The surface that this nanobody covers on its target, a nucleotidyltransferase from Bacteroidales (possibly one domain of a longer protein), combines acid with grease. Strand residues D39 and D71 and loop residue D37 bring negative charge. F24, V73, F80 and V83 offer apolar surface, the loop from S77 to F80 has exposed backbone, and a helix presents L52, H55, A56, M59, T60 and E63. Structures and binding effects alike are computational calls, read from how a structure prediction model scored each interface; nothing here was measured. Both chains are numbered sequentially, not by an antibody scheme.

Target sequence: MKNSIIRILKNYFSTQPIQRAWLFGSVSRGEDGPNSDVDILVEFAPNGQVSLFKHASMMTDLENILKRSVDLVSTGSHIFPWVKENIDNEKILIYERETTR

Starting nanobody, the first current lead: QVQLQESGGGLVQAGGSLRLSCAASGRRLRRLTVGWFRQAPGKEREFVATVNWPDGKTVYADFVKGRFTLSRDNAKNMVYLQMNSLKPEDTAVYYCGARSIYINSTGPEGYLYWGQGTQVTVSS

The predicted pose of the binder on its target:
């Protein structure tokens, strides 16, 4: 379950203005069922001007691909401190955009 | 997909009251929370009230100061805005917007989904 989700997410994010992405929530902890939400923290690329529309469309894309509910949270958002602490304790890096050295 | 629908707007006399409702439908509703905004003609959309998760704290714009009360019925996916002591300057289209429960935002830029709006008109 988790490994196939990670592979799908890596492929999708490679085509999107994403610098980094992490799984968190029940899927990252291995506590998910087939219908559990997929919780994703993303860092948008610095030069990618990601609108609210683009953000929402990425969530829709991922839901269609994964056939599961997806929550996509940006690191650039004002995340509640206690929520950020919980995410930081369990998140797993799943995608990092390669630099063009 | 998430859809939001406002209702309860109308014409009232200054000093009157209205109760606005925001009905939410779609996927991932338990991961979203609602904020109320308003937009008067020629002005930018401005924050009115929201409820934060998980503590359930309500946050109000300074101009509200005790006149409006936000409440919710999570079982029905409804959020309400009770507006009392209405003034002519409260005249606007009122919108409900939805944002991630993880985001602490009072700006419209933090909200991913929006309703069509409901008109509130307060006559002198």
């Amino acid at each position: 379950m988790k490994n196939s989700i990670i592979r799908i997410l890596k492929n999708y994010f490679s085509t999107q203005p994403i610098q980094r992405a992490w799984l968190f929530g029940s899927v990252s902890r291995g506590e998910d069922g087939p219908n559990s939400d997929v919780d994703i923290l993303v860092e948008f690329a610095p030069n990618g001007q990601v609108s609210l529309f683009k953000h929402a469309s990425m969530m829709t894309d991922l839901e269609n691909i994964l056939k599961r509910s997806v929550d996509l949270v940006s690191t650039g958002s004002h995340i509640f401190p206690w929520v950020k602490e919980n995410i930081d304790n369990e998140k797993i890096l799943i995608y990092e955009r390669e630099t063009t050295r | 997909q998430v859809q939001l629908q406002e209702s309860g707007g109308g014409l009232v006399q200054a000093g009157g009251s209205l109760r606005l409702s925001c009905a939410a439908s779609g996927r991932r509703l338990r991961r979203l929370t609602v904020g109320w905004f308003r937009q008067a003609p020629g002005k930018e959309r401005e924050f009115v009230a929201t409820v934060n998760w998980p503590d359930g704290k309500t946050v109000y714009a300074d101009f509200v100061k005790g006149r409006f009360t936000l409440s919710r019925d999570n079982a029905k996916n409804m959020v309400y805005l009770q507006m009392n002591s209405l003034k002519p300057e409260d005249t606007a289209v009122y919108y409900c917007g939805a944002r991630s429960i993880y985001i602490n935002s009072t700006g419209p830029e933090g909200y991913l989904y929006w309703g069509q709006g409901t008109q509130v008109t307060v006559s002198s």

The model could not place this starting nanobody on the target with confidence, so the contacts of its residues were unknown.

The first mutant combined three CDR3 substitutions: I to Y at position 101, Y to D at position 102 and L to V at position 112. None of the old residues had a dependable contact to lose. With these in place, the binder appeared to underperform the current lead, by prediction, and the lead stayed. The mutant had no reliable placement either, so contacts could not explain the result.

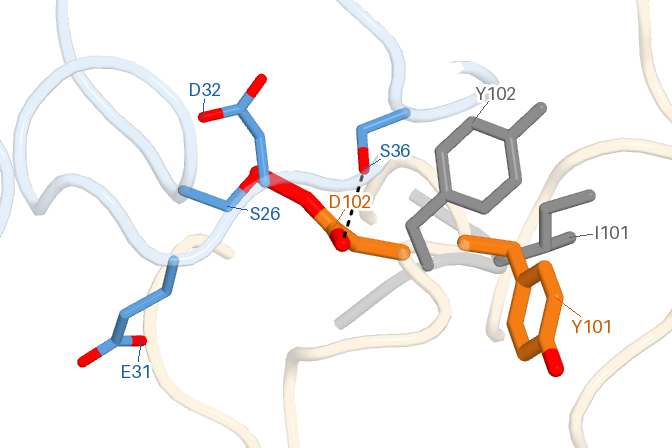
Close-up of I101Y and Y102D, with the old binder laid onto the new pose: old side chains gray, new ones orange, and target residues S26, E31, D32 and S36 blue. The close-ups each come from a single predicted structure, whose polar contacts are dashed; the text follows the consensus of the predictions, so the two can differ.

The next mutant paired two CDR2 substitutions, N to G at position 52 and D to S at position 55, with Y to R at position 102 in CDR3. The old contacts were still unknown. Given these changes, the model would expect diminished binding, and the lead was kept. Again no pose could be trusted. Position 102 had now been part of a losing set with either charge, so the sign of the charge alone was not an obvious explanation.

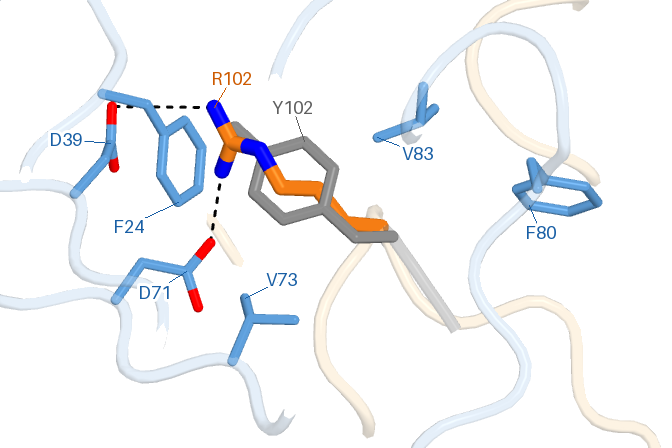
Close-up of Y102R, with target residues F24, D39, D71, V73, F80 and V83.

P to S at position 54 in CDR2 then came with Y to L at position 102, which kept an apolar side chain but gave up the aromatic ring. Neither old residue had a known partner. This was likely a poorer binder than the current lead, according to the model, and was not carried forward. Without a confident pose, the two changes could not be told apart.

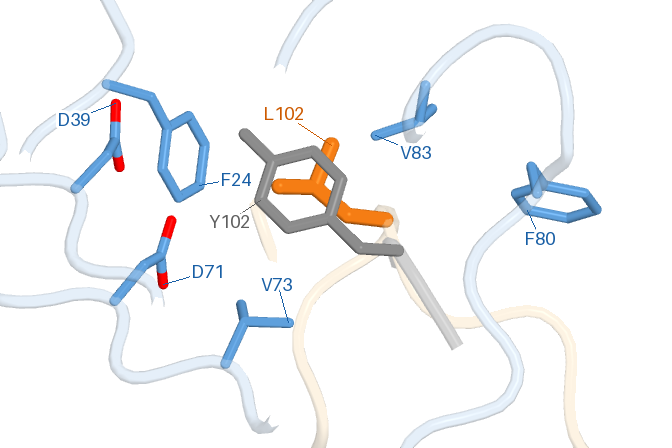
Close-up of Y102L, with target residues F24, D39, D71, V73, F80 and V83.

A single substitution followed near the end of CDR3, Y to N at position 113, replacing a large aromatic residue with a small polar one. What Y113 touched was not yet known. The mutant was predicted to underperform the current lead, which stayed. No contacts were available to explain this, though the lost ring is a reasonable suspect.

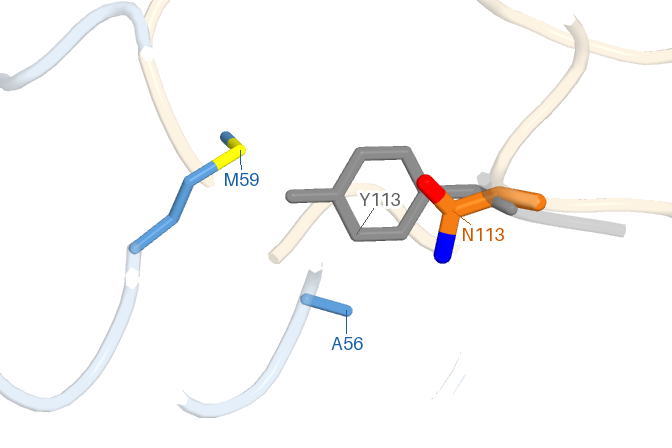
Close-up of Y113N, with target residues A56 and M59.

Another triple mutant carried D to N at position 55 in CDR2, plus P to L at position 108 and L to A at position 112 in CDR3. The old residues' contacts remained undefined. The model would expect binding essentially unaltered, so the lead did not change. The new pose was not reliable, and opposing effects among the three could have cancelled.

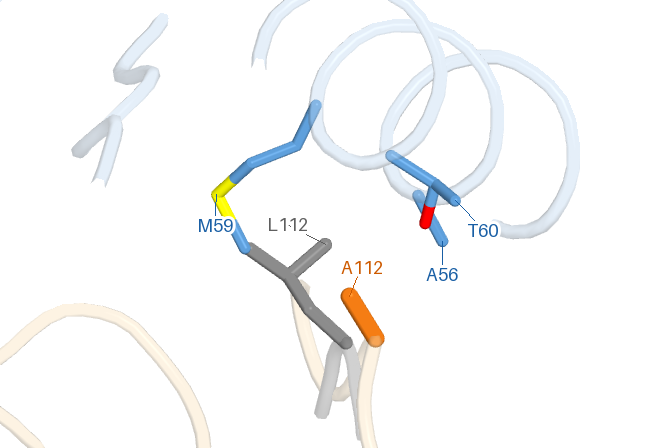
Close-up of L112A, with the old binder laid onto the new pose and target residues A56, M59 and T60.

Y to F at position 102 was tested alone, removing only the tyrosine's hydroxyl. The lead still gave no dependable contacts for Y102. The mutant was likely on par with the current lead, by prediction, and was not adopted. It did receive a confident placement: F102 packed against the target's F24, V73 and V83, and its backbone hydrogen-bonded with that of F80. The ring probably suits this apolar surface even without the hydroxyl.

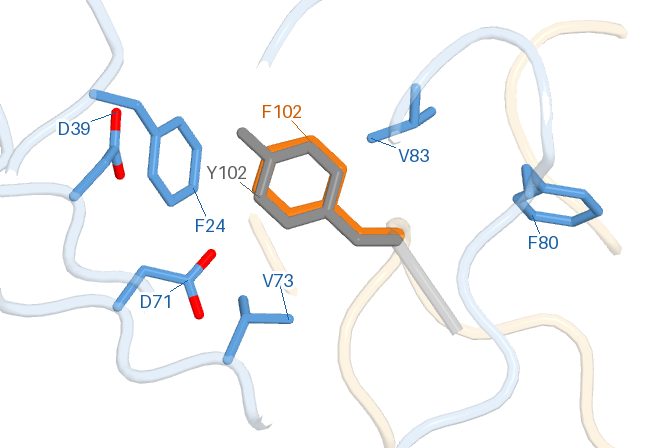
Close-up of Y102F, with target residues F24, D39, D71, V73, F80 and V83.

Two CDR3 substitutions came next, S to L at position 100 and N to S at position 104, both at residues whose contacts in the lead were unresolved. With them in place, the binder appeared to outbind the current lead in the model's estimate, and it became the new lead. L100 packed on V73. S104 paired backbone to backbone with H78, made a side-chain hydrogen bond to the H78 backbone and packed on F80. Apolar leucine beside valine and a small polar serine beside exposed backbone are both plausible gains, but the pair cannot be separated.

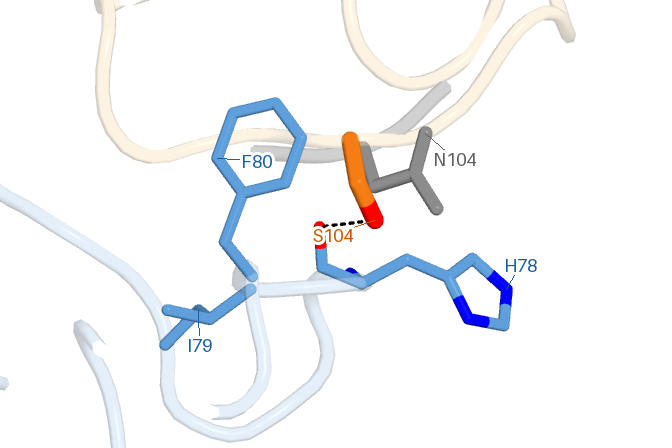
Close-up of N104S, with target residues H78, I79 and F80.

In CDR1, T to F at position 33 was a lone substitution at a residue with no steady target contact. The model would expect improved binding, and the mutant became the lead. F33 itself made no steady contact. Elsewhere, the binder's W53 now packed on F80, while R31 no longer packed on D71. The gain may therefore be indirect; the contacts do not settle it.

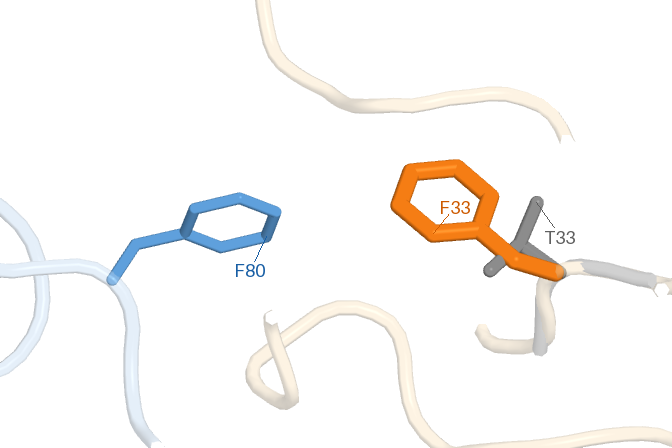
Close-up of T33F, with target residue F80.

The following mutant joined R to S at position 30 in CDR1 with G to A at position 110 and Y to F at position 113 in CDR3. R30 and G110 had no steady contact; Y113 packed on A56. This was likely a better binder than the current lead, by prediction, and replaced it. F113 packed on M59, and F33 now packed on F80. The salt bridge to D71 passed from R28 to R27, which also hydrogen-bonded to the V70 backbone, and R28 no longer packed on S69. An apolar ring should suit methionine, though the credit belongs to the set.

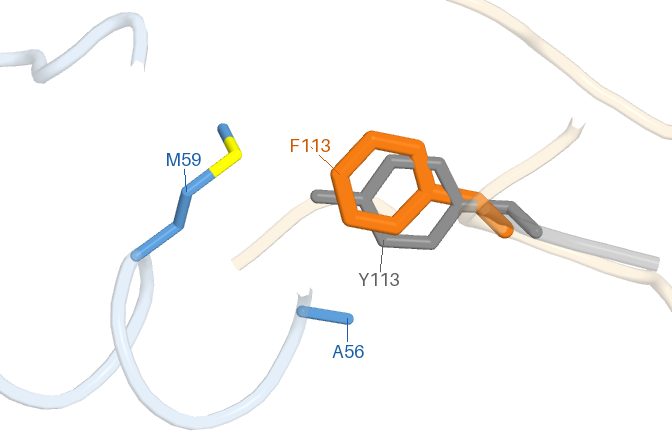
Close-up of Y113F, with target residues A56 and M59.

P to S at position 54 was then tried alone. In the lead, P54 packed on the target's W82. The mutant was predicted to match the current lead, which remained in place. S54 had no steady contact, W53 lost its packing on F80 and W82, and R27 lost its hydrogen bond to the V70 backbone. These contacts probably contributed little to the predicted strength.

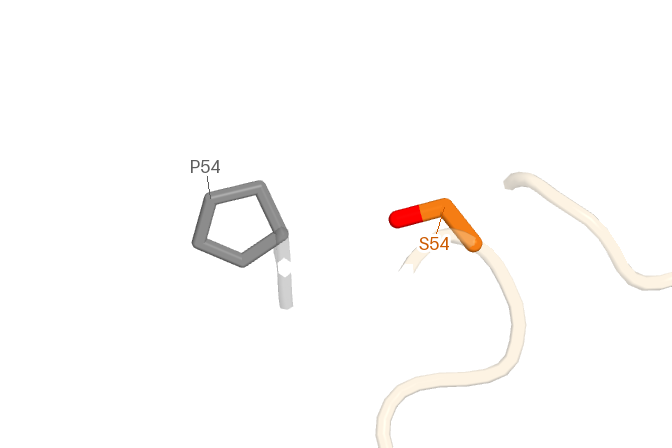
Close-up of P54S, with the old binder laid onto the new pose and no target residue close enough to be drawn.

Two CDR3 changes followed: S to L at position 104 and P to N at position 108. S104 held its two hydrogen bonds with H78 and packed on F80; P108 had only a marginal contact with L52. Given these substitutions, the model would expect sharply diminished binding, and the lead was kept. The confident placement disappeared. Leucine's side chain cannot hydrogen-bond to the H78 backbone, a likely contributor, although P108N came with it.

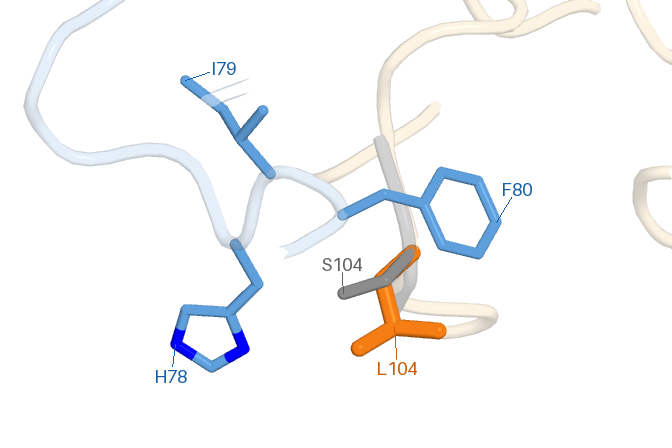
Close-up of S104L, with target residues H78, I79 and F80.

Histidine then replaced two CDR3 residues at once, Y to H at position 102 and S to H at position 104. Y102 packed on F24, D71, V73 and V83, hydrogen-bonded to D39 and D71, and paired through its backbone with F80; S104 held H78 and F80 as before. This was likely a far poorer binder than the current lead, in the model's view, and was dropped. No trustworthy pose remained. Histidine's more polar ring may fit the apolar surface around position 102 less well, but the two sites cannot be separated.

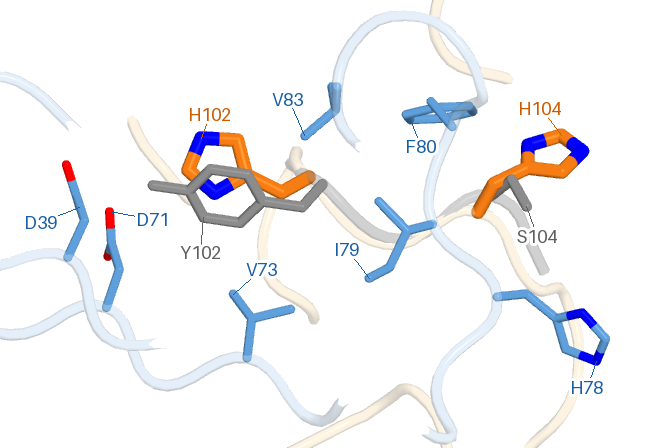
Close-up of Y102H and S104H, with target residues D39, D71, V73, H78, I79, F80 and V83.

Tyrosine next went into CDR3 twice, S to Y at position 105 and E to Y at position 109. S105 packed on H78, while E109 only grazed L52. The binder appeared, by prediction, to underperform the current lead, which stayed. Both new residues kept those same contacts, so the added rings brought no new partners. Elsewhere, Q1 lost its packing on T60 and R27 its salt bridge with E63, which may account for some of the loss.

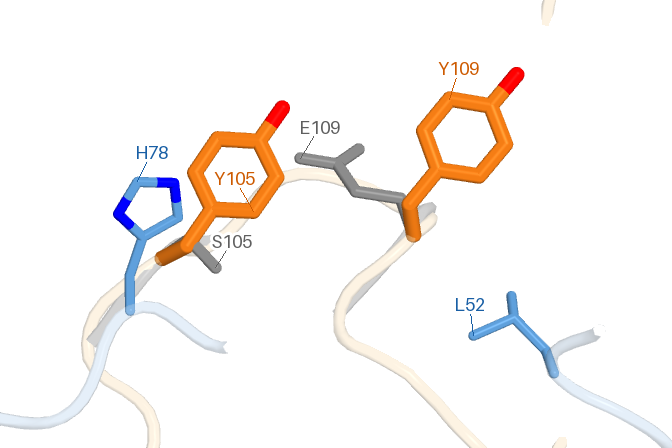
Close-up of S105Y and E109Y, with target residues L52 and H78.

The next set was F to Y at position 33 and V to I at position 34 in CDR1, with S to D at position 104 in CDR3. F33 packed on F80, V34 had no steady contact, and S104 made its usual bonds to H78 and packed on F80. The model would expect much weaker binding, and the lead was retained. Y33 lost F80. D104 kept the backbone pairing and the packing but not the side-chain hydrogen bond. R28 regained S69 and D71, while Q1 lost T60 and R27 lost E63 and V70. Aspartate's negative charge probably suits the serine's place poorly, but the blame is shared.

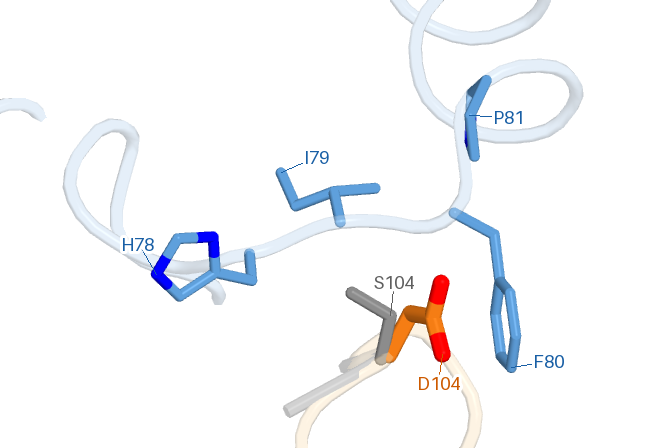
Close-up of S104D, with target residues H78, I79, F80 and P81.

P to S at position 54 returned, now with R to K at position 99 and T to N at position 106 in CDR3. P54 packed on W82; the other two had no steady contacts. This was likely a better binder than the current lead, by prediction, and became the new lead. None of the three new residues touched the target steadily, and W53 lost F80 and W82. The contacts do not explain the gain.

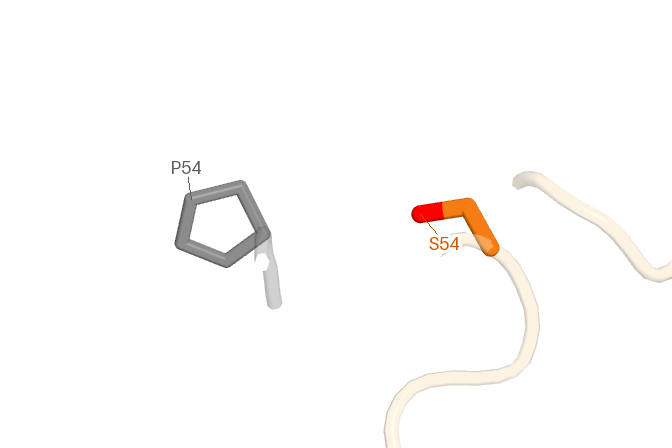
Close-up of P54S, with the old binder laid onto the new pose and no target residue close enough to be drawn.

L to K at position 112 was a single CDR3 substitution. L112 packed on L52 and H55. With lysine there, the binder was predicted to fall far below the current lead, which stayed. K112 still packed on both residues, but L100 lost M59. A positive charge placed against apolar L52 is the likely problem.

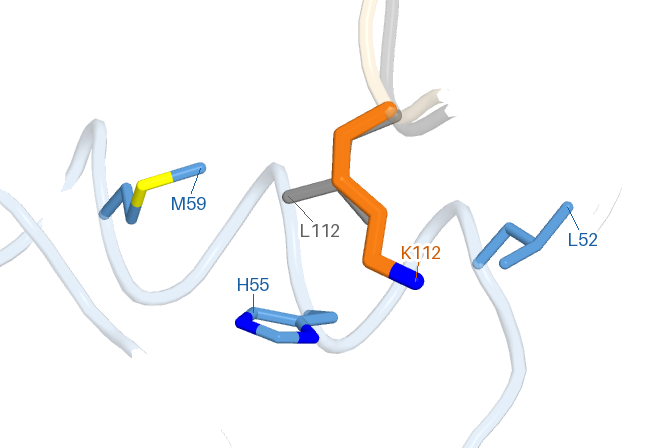
Close-up of L112K, with target residues L52, H55 and M59.

One more mutant combined N to R at position 52 in CDR2 with Y to L at position 102 and S to D at position 104 in CDR3. N52 had no steady contact; Y102 and S104 kept the partners already described. The model would expect diminished binding, so the lead was unchanged. R52 found no partner. L102 packed on F24, V73, I79 and V83 and kept its backbone bond with F80, but lost both aspartates. D104 kept its backbone pairing and packed on H78 and F80, without the side-chain bond. F33 lost F80 and L100 lost M59. Leucine's missing ring is a plausible part of the loss.

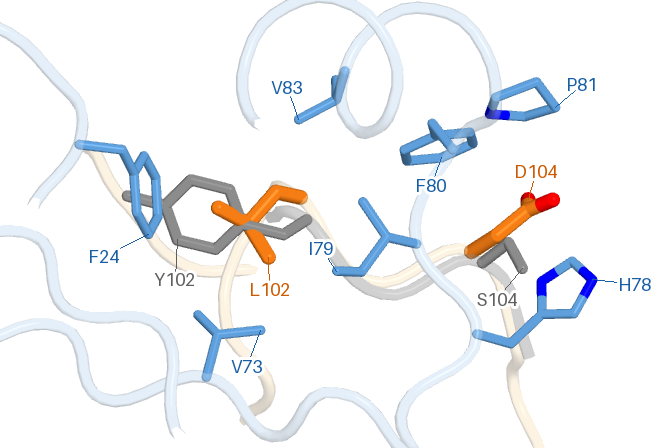
Close-up of Y102L and S104D, with target residues F24, V73, H78, I79, F80, P81 and V83.

That left the mutant with P54S, R99K and T106N as the overall best, predicted to bind far better than the starting nanobody: QVQLQESGGGLVQAGGSLRLSCAASGRRLSRLFVGWFRQAPGKEREFVATVNWSDGKTVYADFVKGRFTLSRDNAKNMVYLQMNSLKPEDTAVYYCGAKLIYISSNGPEAYLFWGQGTQVTVSS

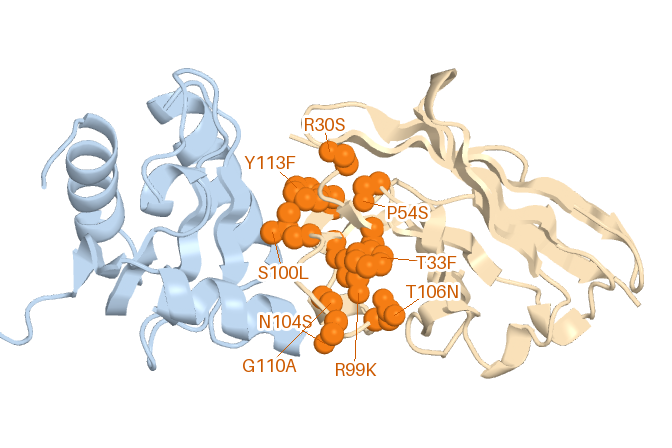
The whole complex, target pale blue and binder pale orange, with the side chains that differ from the start as orange spheres.

For this target, the predictions favor a CDR3 that sets an aromatic, largely apolar side chain at position 102, among F24, V73 and V83. Tyrosine also reaches D39 and D71, yet phenylalanine scored level in an early lead; aspartate, arginine, leucine and histidine all sat in losing sets. Position 104 favors a small polar serine against the H78 backbone; leucine, histidine and aspartate each came with losses, always alongside other changes. Position 112 wants an apolar side chain against L52 and H55, and lysine is the clearest thing to avoid. Position 113 favors an aromatic ring near M59, since asparagine alone lost ground. Leucine at 100 and phenylalanine at 33 accompanied gains, the latter on its own. In CDR1, R28 and R31 form modelled salt bridges with the acidic patch, R28 to D37 and R31 to D37, D39 and D71. Opposite charge makes them sensible to keep, though neither was tested by substitution. Position 54 appears tolerant, so effort is better spent on the CDR3 contacts.